User: The target is an HTH LytTR-type domain-containing protein from Eubacteriales.

Target sequence: MGECKLLIKENEGILVCGNSTRVARIRVRDINYISCDNRIITIHTDGFQDSFYGKIGEVYNVLKGYGFEYVNESEIVNIMKIRKMHTNYVVLHEETELICSKTCKHRVRELMWN

Starting nanobody, numbered sequentially: QVQLQESGGGLVQAGGSLRLSCAASGQTSSLRLVGWFRQAPGKEREFVALIDWKDGNTYYADSVQGRFTISRDNAETTVYLQMNSLKPEDTAVYYCAAATGGVIRKLSGYSYWGQGTQVTVSS

Predicted structure:
């Protein structure tokens, strides 16, 4: 299975991820968070999940200008989807609770105040 | 691949104590969360306690806060659940669970599960 390529279609607010065998189009505003497990990237939305082989750092580079930030080494969150931040975790509007690591806390908290 | 094996279950009188163990083996360096869920007869599996292996923080269900303590052995990749002041409502099969991600209390966030160990608390 080949690695997916990622790009943003800014005029449409669409993340495109694809390779020679598949292409997916995901509205950026629908993304709750992204997770990574052994190079398998999963994009989590309310309606579906899409998984592909990749590197979470490349996903971050594509999405960081659109209000996405690491909460820990394995997950990137859409800041606009965070309902509440606790000392060591965040709660999303769809109720998922994600660990917010010591190295990520200050940045996430700063973004929530802005 | 990670394999989890629980031990330490048994029969105990109310007010007593038990210590559960969960030995993790395989590619354990990728784990972030290790913890315990339980399932009483006729009920859904519920969160009990977890430890974040990277930050050391612990989390507990309200029903066990102050009575149960989760800990780990740094040398052996083993997680313990010390259960004190046990009550009949603590009777359940206890499952060790592990995750590579940071989703805390949902069953769906945990990819690795043990086979369970029975804890029975008599009146």
């Amino acid at each position: 299975m080949g690695e997916c390529k990622l790009l943003i279609k800014e005029n449409e607010g669409i993340l495109v991820c694809g390779n020679s065998t598949r292409v997916a189009r995901i509205r950026v505003r629908d993304i709750n968070y992204i997770s990574c497990d052994n190079r398998i990237i999963t994009i989590h939305t309310d309606g579906f999940q899409d998984s592909f082989y990749g590197k979470i750092g490349e996903v971050y580079n594509v999405l960081k200008g659109y209000g996405f930030e690491y909460v820990n080494e394995s997950e990137i969150v859409n800041i606009m989807k965070i309902r509440k931040m606790h000392t060591n975790y965040v709660v999303l509007h769809e109720e998922t609770e994600l660990i917010c690591s010591k190295t990520c806390k200050h940045r996430v908290r700063e973004l929530m105040w802005n | 691949q990670v394999q989890l094996q629980e031990s330490g279950g048994g029969l105990v009188q109310a007010g007593g104590s038990l210590r559960l163990s969960c030995a993790a083996s395989g590619q354990t360096s990728s784990l972030r969360l290790v913890g315990w869920f339980r399932q009483a007869p006729g009920k859904e599996r519920e969160f009990v306690a977890l430890i974040d292996w990277k930050d050391g923080n612990t989390y507990y269900a309200d029903s066990v806060q102050g009575r149960f303590t989760i800990s780990r052995d740094n040398a052996e990749t083993t997680v313990y659940l010390q259960m004190n002041s046990l009550k009949p409502e603590d009777t359940a099969v206890y499952y060790c669970a592990a995750a590579t991600g940071g989703v805390i209390r949902k069953l769906s966030g945990y990819s690795y599960w043990g086979q369970g160990t029975q804890v029975t608390v008599s009146s």

Reply: All structures and binding changes here are computed predictions, not lab measurements.

User: The first round is G101F+I104L+R105N in the binder's CDR3. G101 grazes target E75, I104 lies against target Y89, E97 and I99, and R105 forms a salt bridge with E97. Would this disrupt binding?

Reply: Yes, predicted binding is severely disrupted, so the starting design remains the parent. F101 meets target S35 and D37, L104 keeps the old contacts, and N105 trades the salt bridge for hydrogen bonds to the target backbone at E95 and E97. Losing the glycine or the charge may be responsible, but this round cannot separate them.

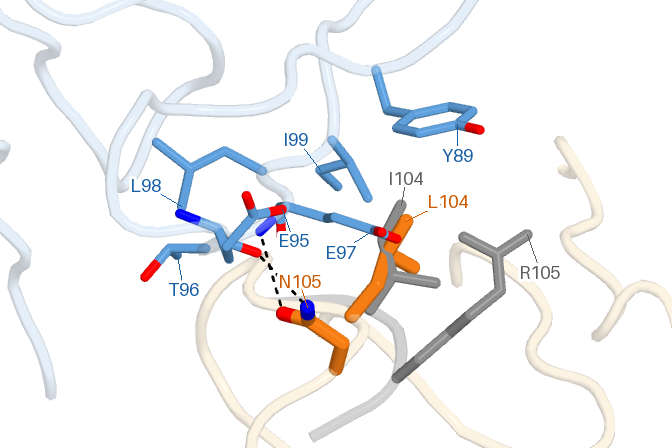
I104L+R105N near target Y89 and E95 to I99, with old side chains gray, new ones orange and target residues blue. Dashes in these pictures mark polar contacts in a single prediction; the text counts only contacts that most of the models share.

User: Binder D55, in CDR2, only brushes target S101 and K102. Does D55E cost us anything in binding?

Reply: No, it gains predicted binding and is carried forward. E55 rests against both residues and hydrogen-bonds to the backbone of K102. The extra methylene probably gives the same charge a more useful reach.

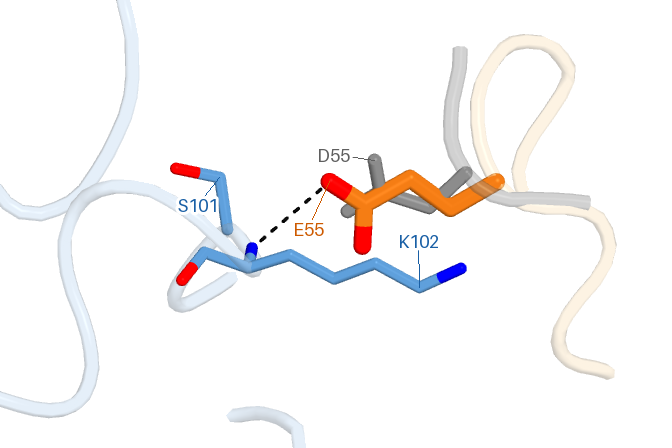
D55E beside target S101 and K102.

User: In CDR3, T100 hydrogen-bonds to target D37, K106 skims target T96, and Y110 has no lasting contact. Is T100R+K106P+Y110F a help, a hindrance, or neither?

Reply: A help in the prediction, and this becomes the parent. R100 forms a salt bridge with D37, while P106 and F110 remain peripheral. Elsewhere, binder R32 gains contact with target I99, and binder N57 and Y59 with target N88, though binder V103 leaves target Y33 and T96. The new charge pair is a plausible contributor, but no substitution is isolated.

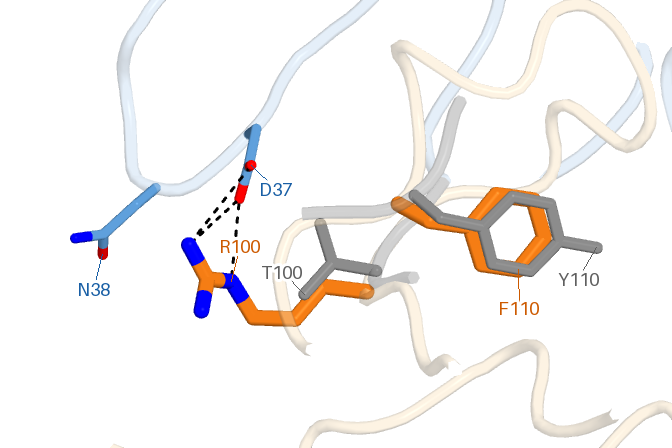
T100R+Y110F with target D37 and N38.

User: Binder R32 and K54 both form salt bridges with target E73, and R32 also touches target I99. Binder R105 pairs with target E97. Would R32Y+K54R+R105Y disrupt binding?

Reply: Yes, modelled binding falls sharply, and the parent stays. R54 keeps its bridge, but Y32 moves to target N72, and Y105 retains packing and a backbone bond with E97 without the charge pairing. Binder E55 also loses its contacts. Removing two positive charges from this acidic surface probably hurts.

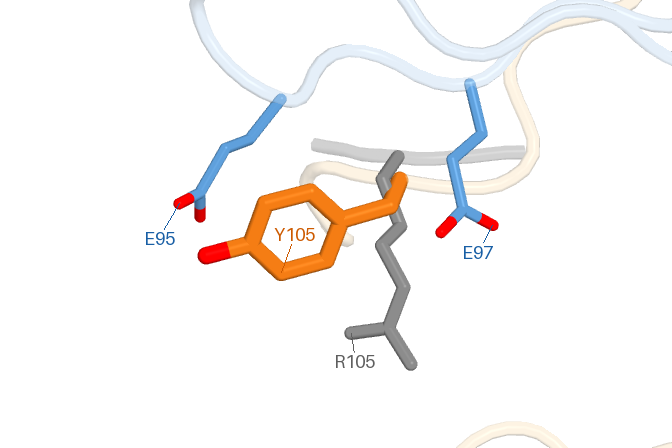
R105Y beside target E95 and E97.

User: N57 in CDR2 rests against target N88. Does N57K cost us anything?

Reply: Yes, a great deal of predicted binding is lost, so N57 stays. K57 still touches N88, and the contacts do not explain the drop.

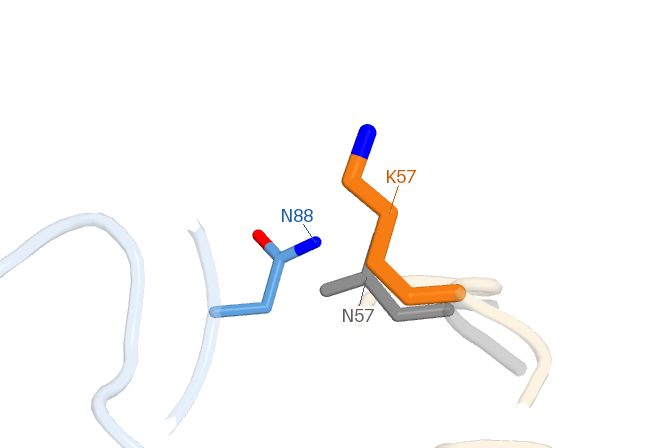
N57K beside target N88.

User: Binder E55 lies against target S101 and K102 and bonds to the latter's backbone. What is your verdict on the reversal, E55D?

Reply: A hindrance to predicted binding, so E55 is kept. D55 manages the hydrogen bond here but loses the packing against both residues, which supports the idea that length matters.

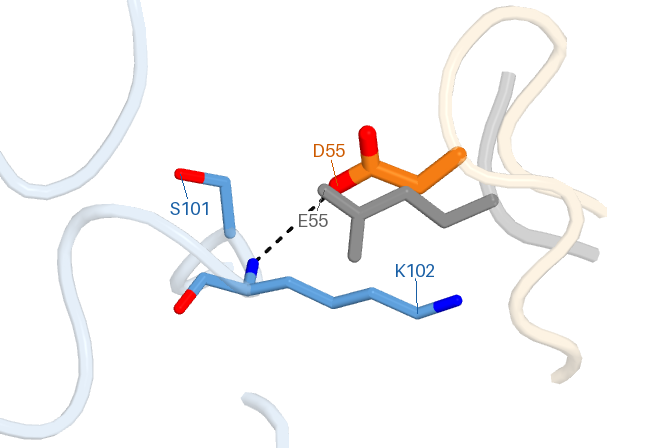
E55D with target S101 and K102.

User: Binder G101 makes only glancing contact with target S74 and E75. Would G101A disrupt binding?

Reply: Yes, the predicted loss is large, and the parent is unchanged. A101 still grazes E75, so the contacts reveal little. The loop may need a backbone shape that glycine adopts more easily than other residues.

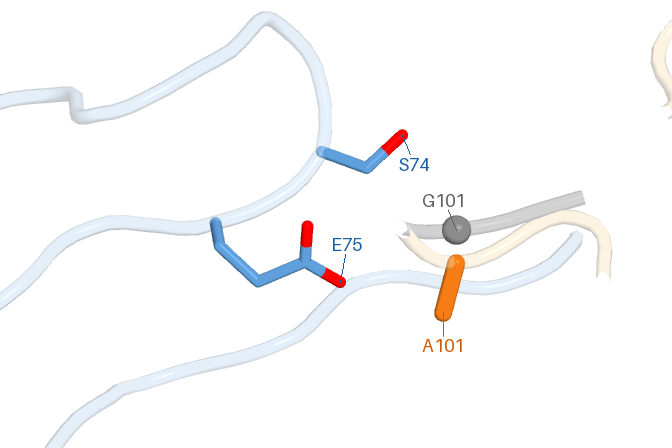
G101A near target S74 and E75.

User: Y59 in CDR2 sits against target N88, Y89 and I99, and hydrogen-bonds to the backbone of N88. Is there a cost to Y59F?

Reply: No cost; predicted binding holds, though without a gain the parent keeps Y59. F59 loses the hydrogen bond and preserves the packing, suggesting that the hydroxyl is dispensable.

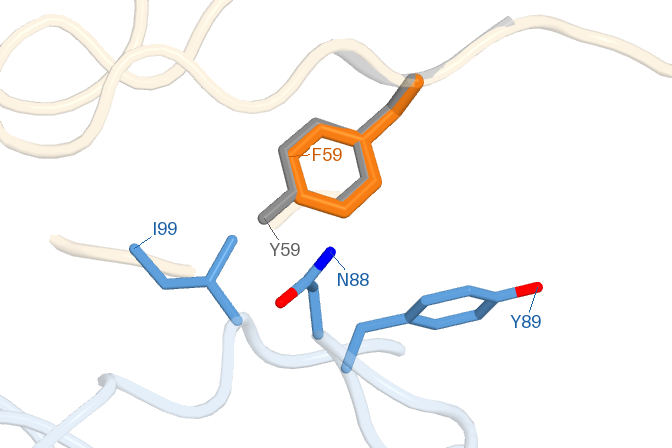
Y59F among target N88, Y89 and I99.

User: In CDR1, R32 pairs with target E73, and both R32 and L33 touch target I99. S111 in CDR3 brushes target D37. Does R32N+L33V+S111N help, hinder, or do neither?

Reply: It hinders modelled binding and is dropped. N32 has no stable contact, while V33 still reaches I99 and N111 remains marginal. Binder Y59 also loses I99, among other rearrangements. The missing arginine is a reasonable suspect, though the substitutions are entangled.

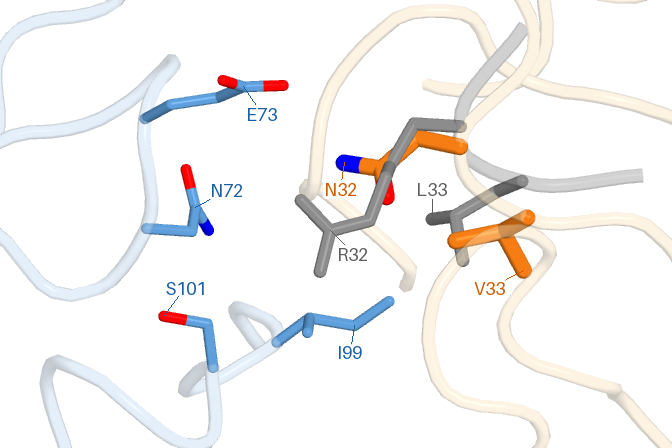
R32N+L33V near target N72, E73, I99 and S101.

User: Would R32N alone, replacing that same partner of target E73 and I99, disrupt binding?

Reply: Yes, binding is predicted to weaken, so R32 stays. N32 hydrogen-bonds to target S74, but the salt bridge is gone, binder L33 loses I99, and binder V103 loses target E75. A short, neutral amide seems unable to replace arginine's reach and charge.

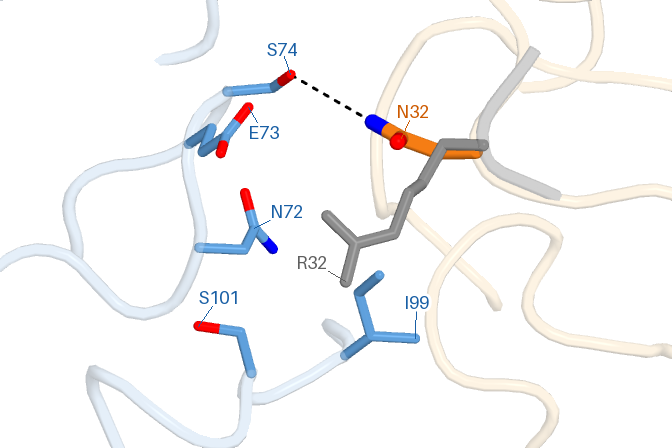
R32N near target E73, S74 and I99.

User: Back at binder Y59, which contacts target N88, Y89 and I99, does Y59R cost us binding?

Reply: No, computed binding is about level, and the parent is retained. R59 keeps Y89, gives up N88 and I99, and forms a salt bridge with target E97, while binder N57 gains a hydrogen bond to N88. The new polar contacts may offset those lost.

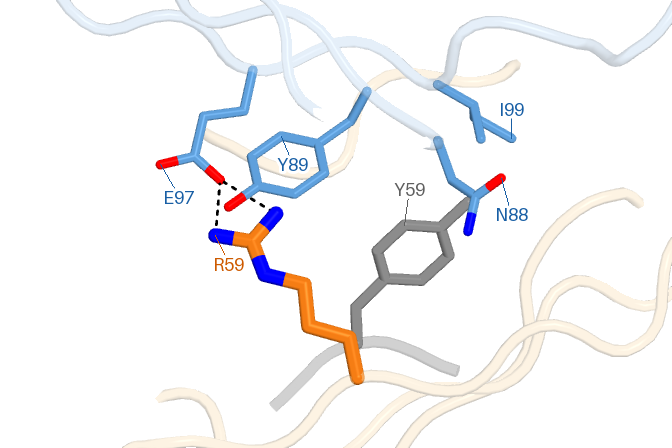
Y59R with target N88, Y89, E97 and I99.

User: Binder K54 pairs with target E73, and binder R100 with target D37, which binder S111 only skims. Could you give me your verdict on K54S+R100I+S111R?

Reply: A hindrance, by prediction, so it is not adopted. S54 has no steady partner and I100 makes only faint contact, while R111 takes over the bridge to D37. That replacement apparently cannot cover the combined losses, which include binder Y59's hydrogen bond to target N88.

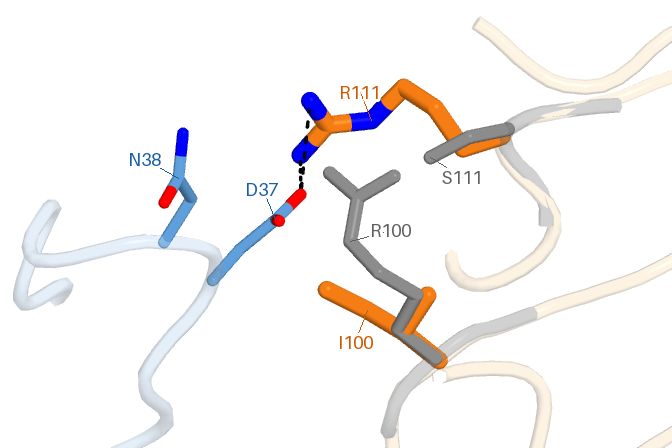
R100I+S111R near target D37 and N38.

User: Binder R32 spans target E73 and I99. Would R32K disrupt binding?

Reply: Yes, expected binding declines, and arginine is kept. K32 bridges to E73 but misses I99. Binder K54 loses its own bridge, and binder E55 its packing against target S101 and K102. Charge alone seems insufficient; arginine's broad guanidinium group may better support the surrounding contacts.

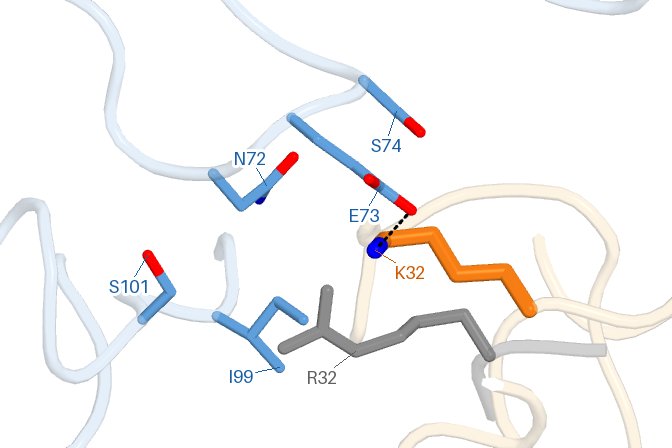
R32K near target E73, I99 and S101.

User: The backbone of G102 in CDR3 hydrogen-bonds to target E75 and to the backbone of target I99. Does G102S cost us anything?

Reply: Yes, predicted binding drops steeply, so G102 stays. S102 keeps the I99 bond but loses E75, and the nanobody shifts on the target. Binder R32 and L33 lose I99, binder K54 loses target E73, and binder E55 ends up near that like-charged glutamate. There is probably too little room for a side chain here.

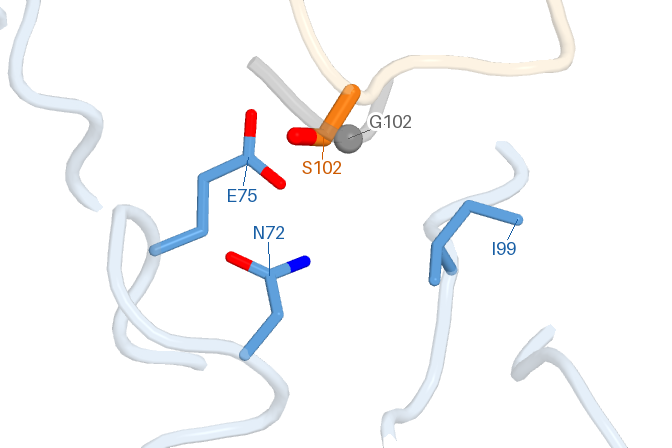
G102S among target N72, E75 and I99.

User: Binder I104 nestles against target Y89, E97 and I99, sharing a backbone hydrogen bond with E97. Is I104L alone a help, a hindrance, or neither?

Reply: Neither, really, in the prediction, and the parent keeps I104. L104 makes the same contacts, as suits a similar hydrophobic side chain. This suggests the first round's loss came from its other substitutions, although the parent differed.

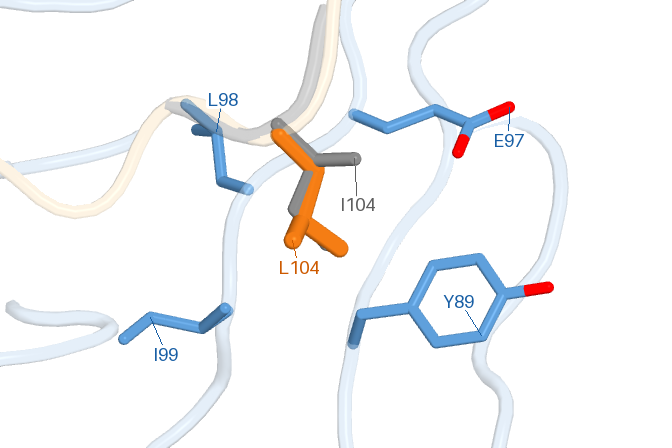
I104L against target Y89, E97, L98 and I99.

User: Binder G101 lightly touches target S74 and E75. Would G101L disrupt binding?

Reply: Yes, modelled binding weakens, and glycine stays. L101 reaches target D37, while binder V103 loses E75. Leucine does less harm than alanine, so bulk alone is no explanation. Both may disturb a glycine-dependent loop shape, with leucine's new contact partly compensating.

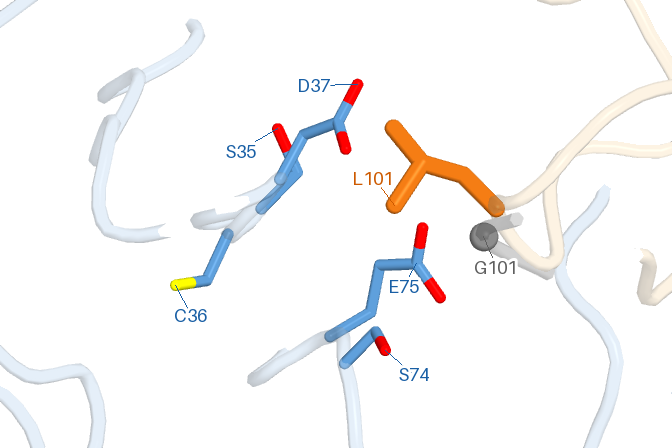
G101L near target S35, D37, S74 and E75.

User: Which design is best overall, and what does this target want from a binder?

Reply: The best carries D55E+T100R+K106P+Y110F. It is predicted to bind far better than the start, with a confidently modelled interface.

Final sequence: QVQLQESGGGLVQAGGSLRLSCAASGQTSSLRLVGWFRQAPGKEREFVALIDWKEGNTYYADSVQGRFTISRDNAETTVYLQMNSLKPEDTAVYYCAAARGGVIRPLSGFSYWGQGTQVTVSS

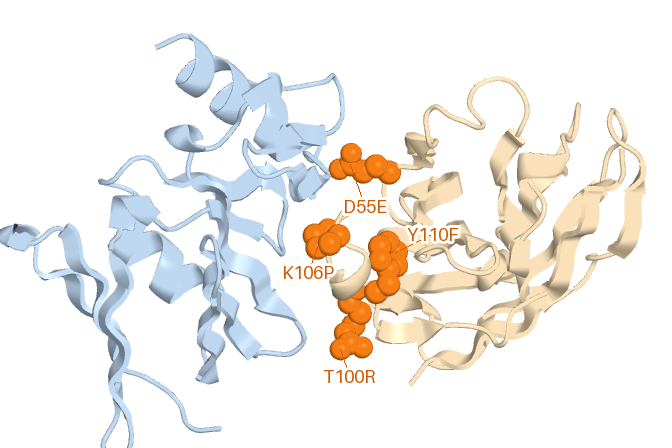
The final complex, with the target pale blue, the binder pale orange and side chains that differ from the start as orange spheres.

The predictions favor a CDR3 that bonds backbone to backbone with the target strand at E97 and I99, through binder G102, I104 and R105. Positive side chains meet the surrounding acids: binder R32 and K54 at target E73, binder R100 at target D37, and binder R105 at target E97. Of these, only R32 is tested alone, and it outperforms both lysine and asparagine.

They also favor glutamate at binder position 55, long enough to lie against target S101 and K102. There is more freedom around target Y89 and I99, where binder position 104 accepts isoleucine or leucine and position 59 accepts tyrosine, phenylalanine or arginine. The binder changes to avoid, on these predictions, are replacing G101 or G102, putting lysine at 57, shortening E55, and stripping away the positive charges that face the target's acids.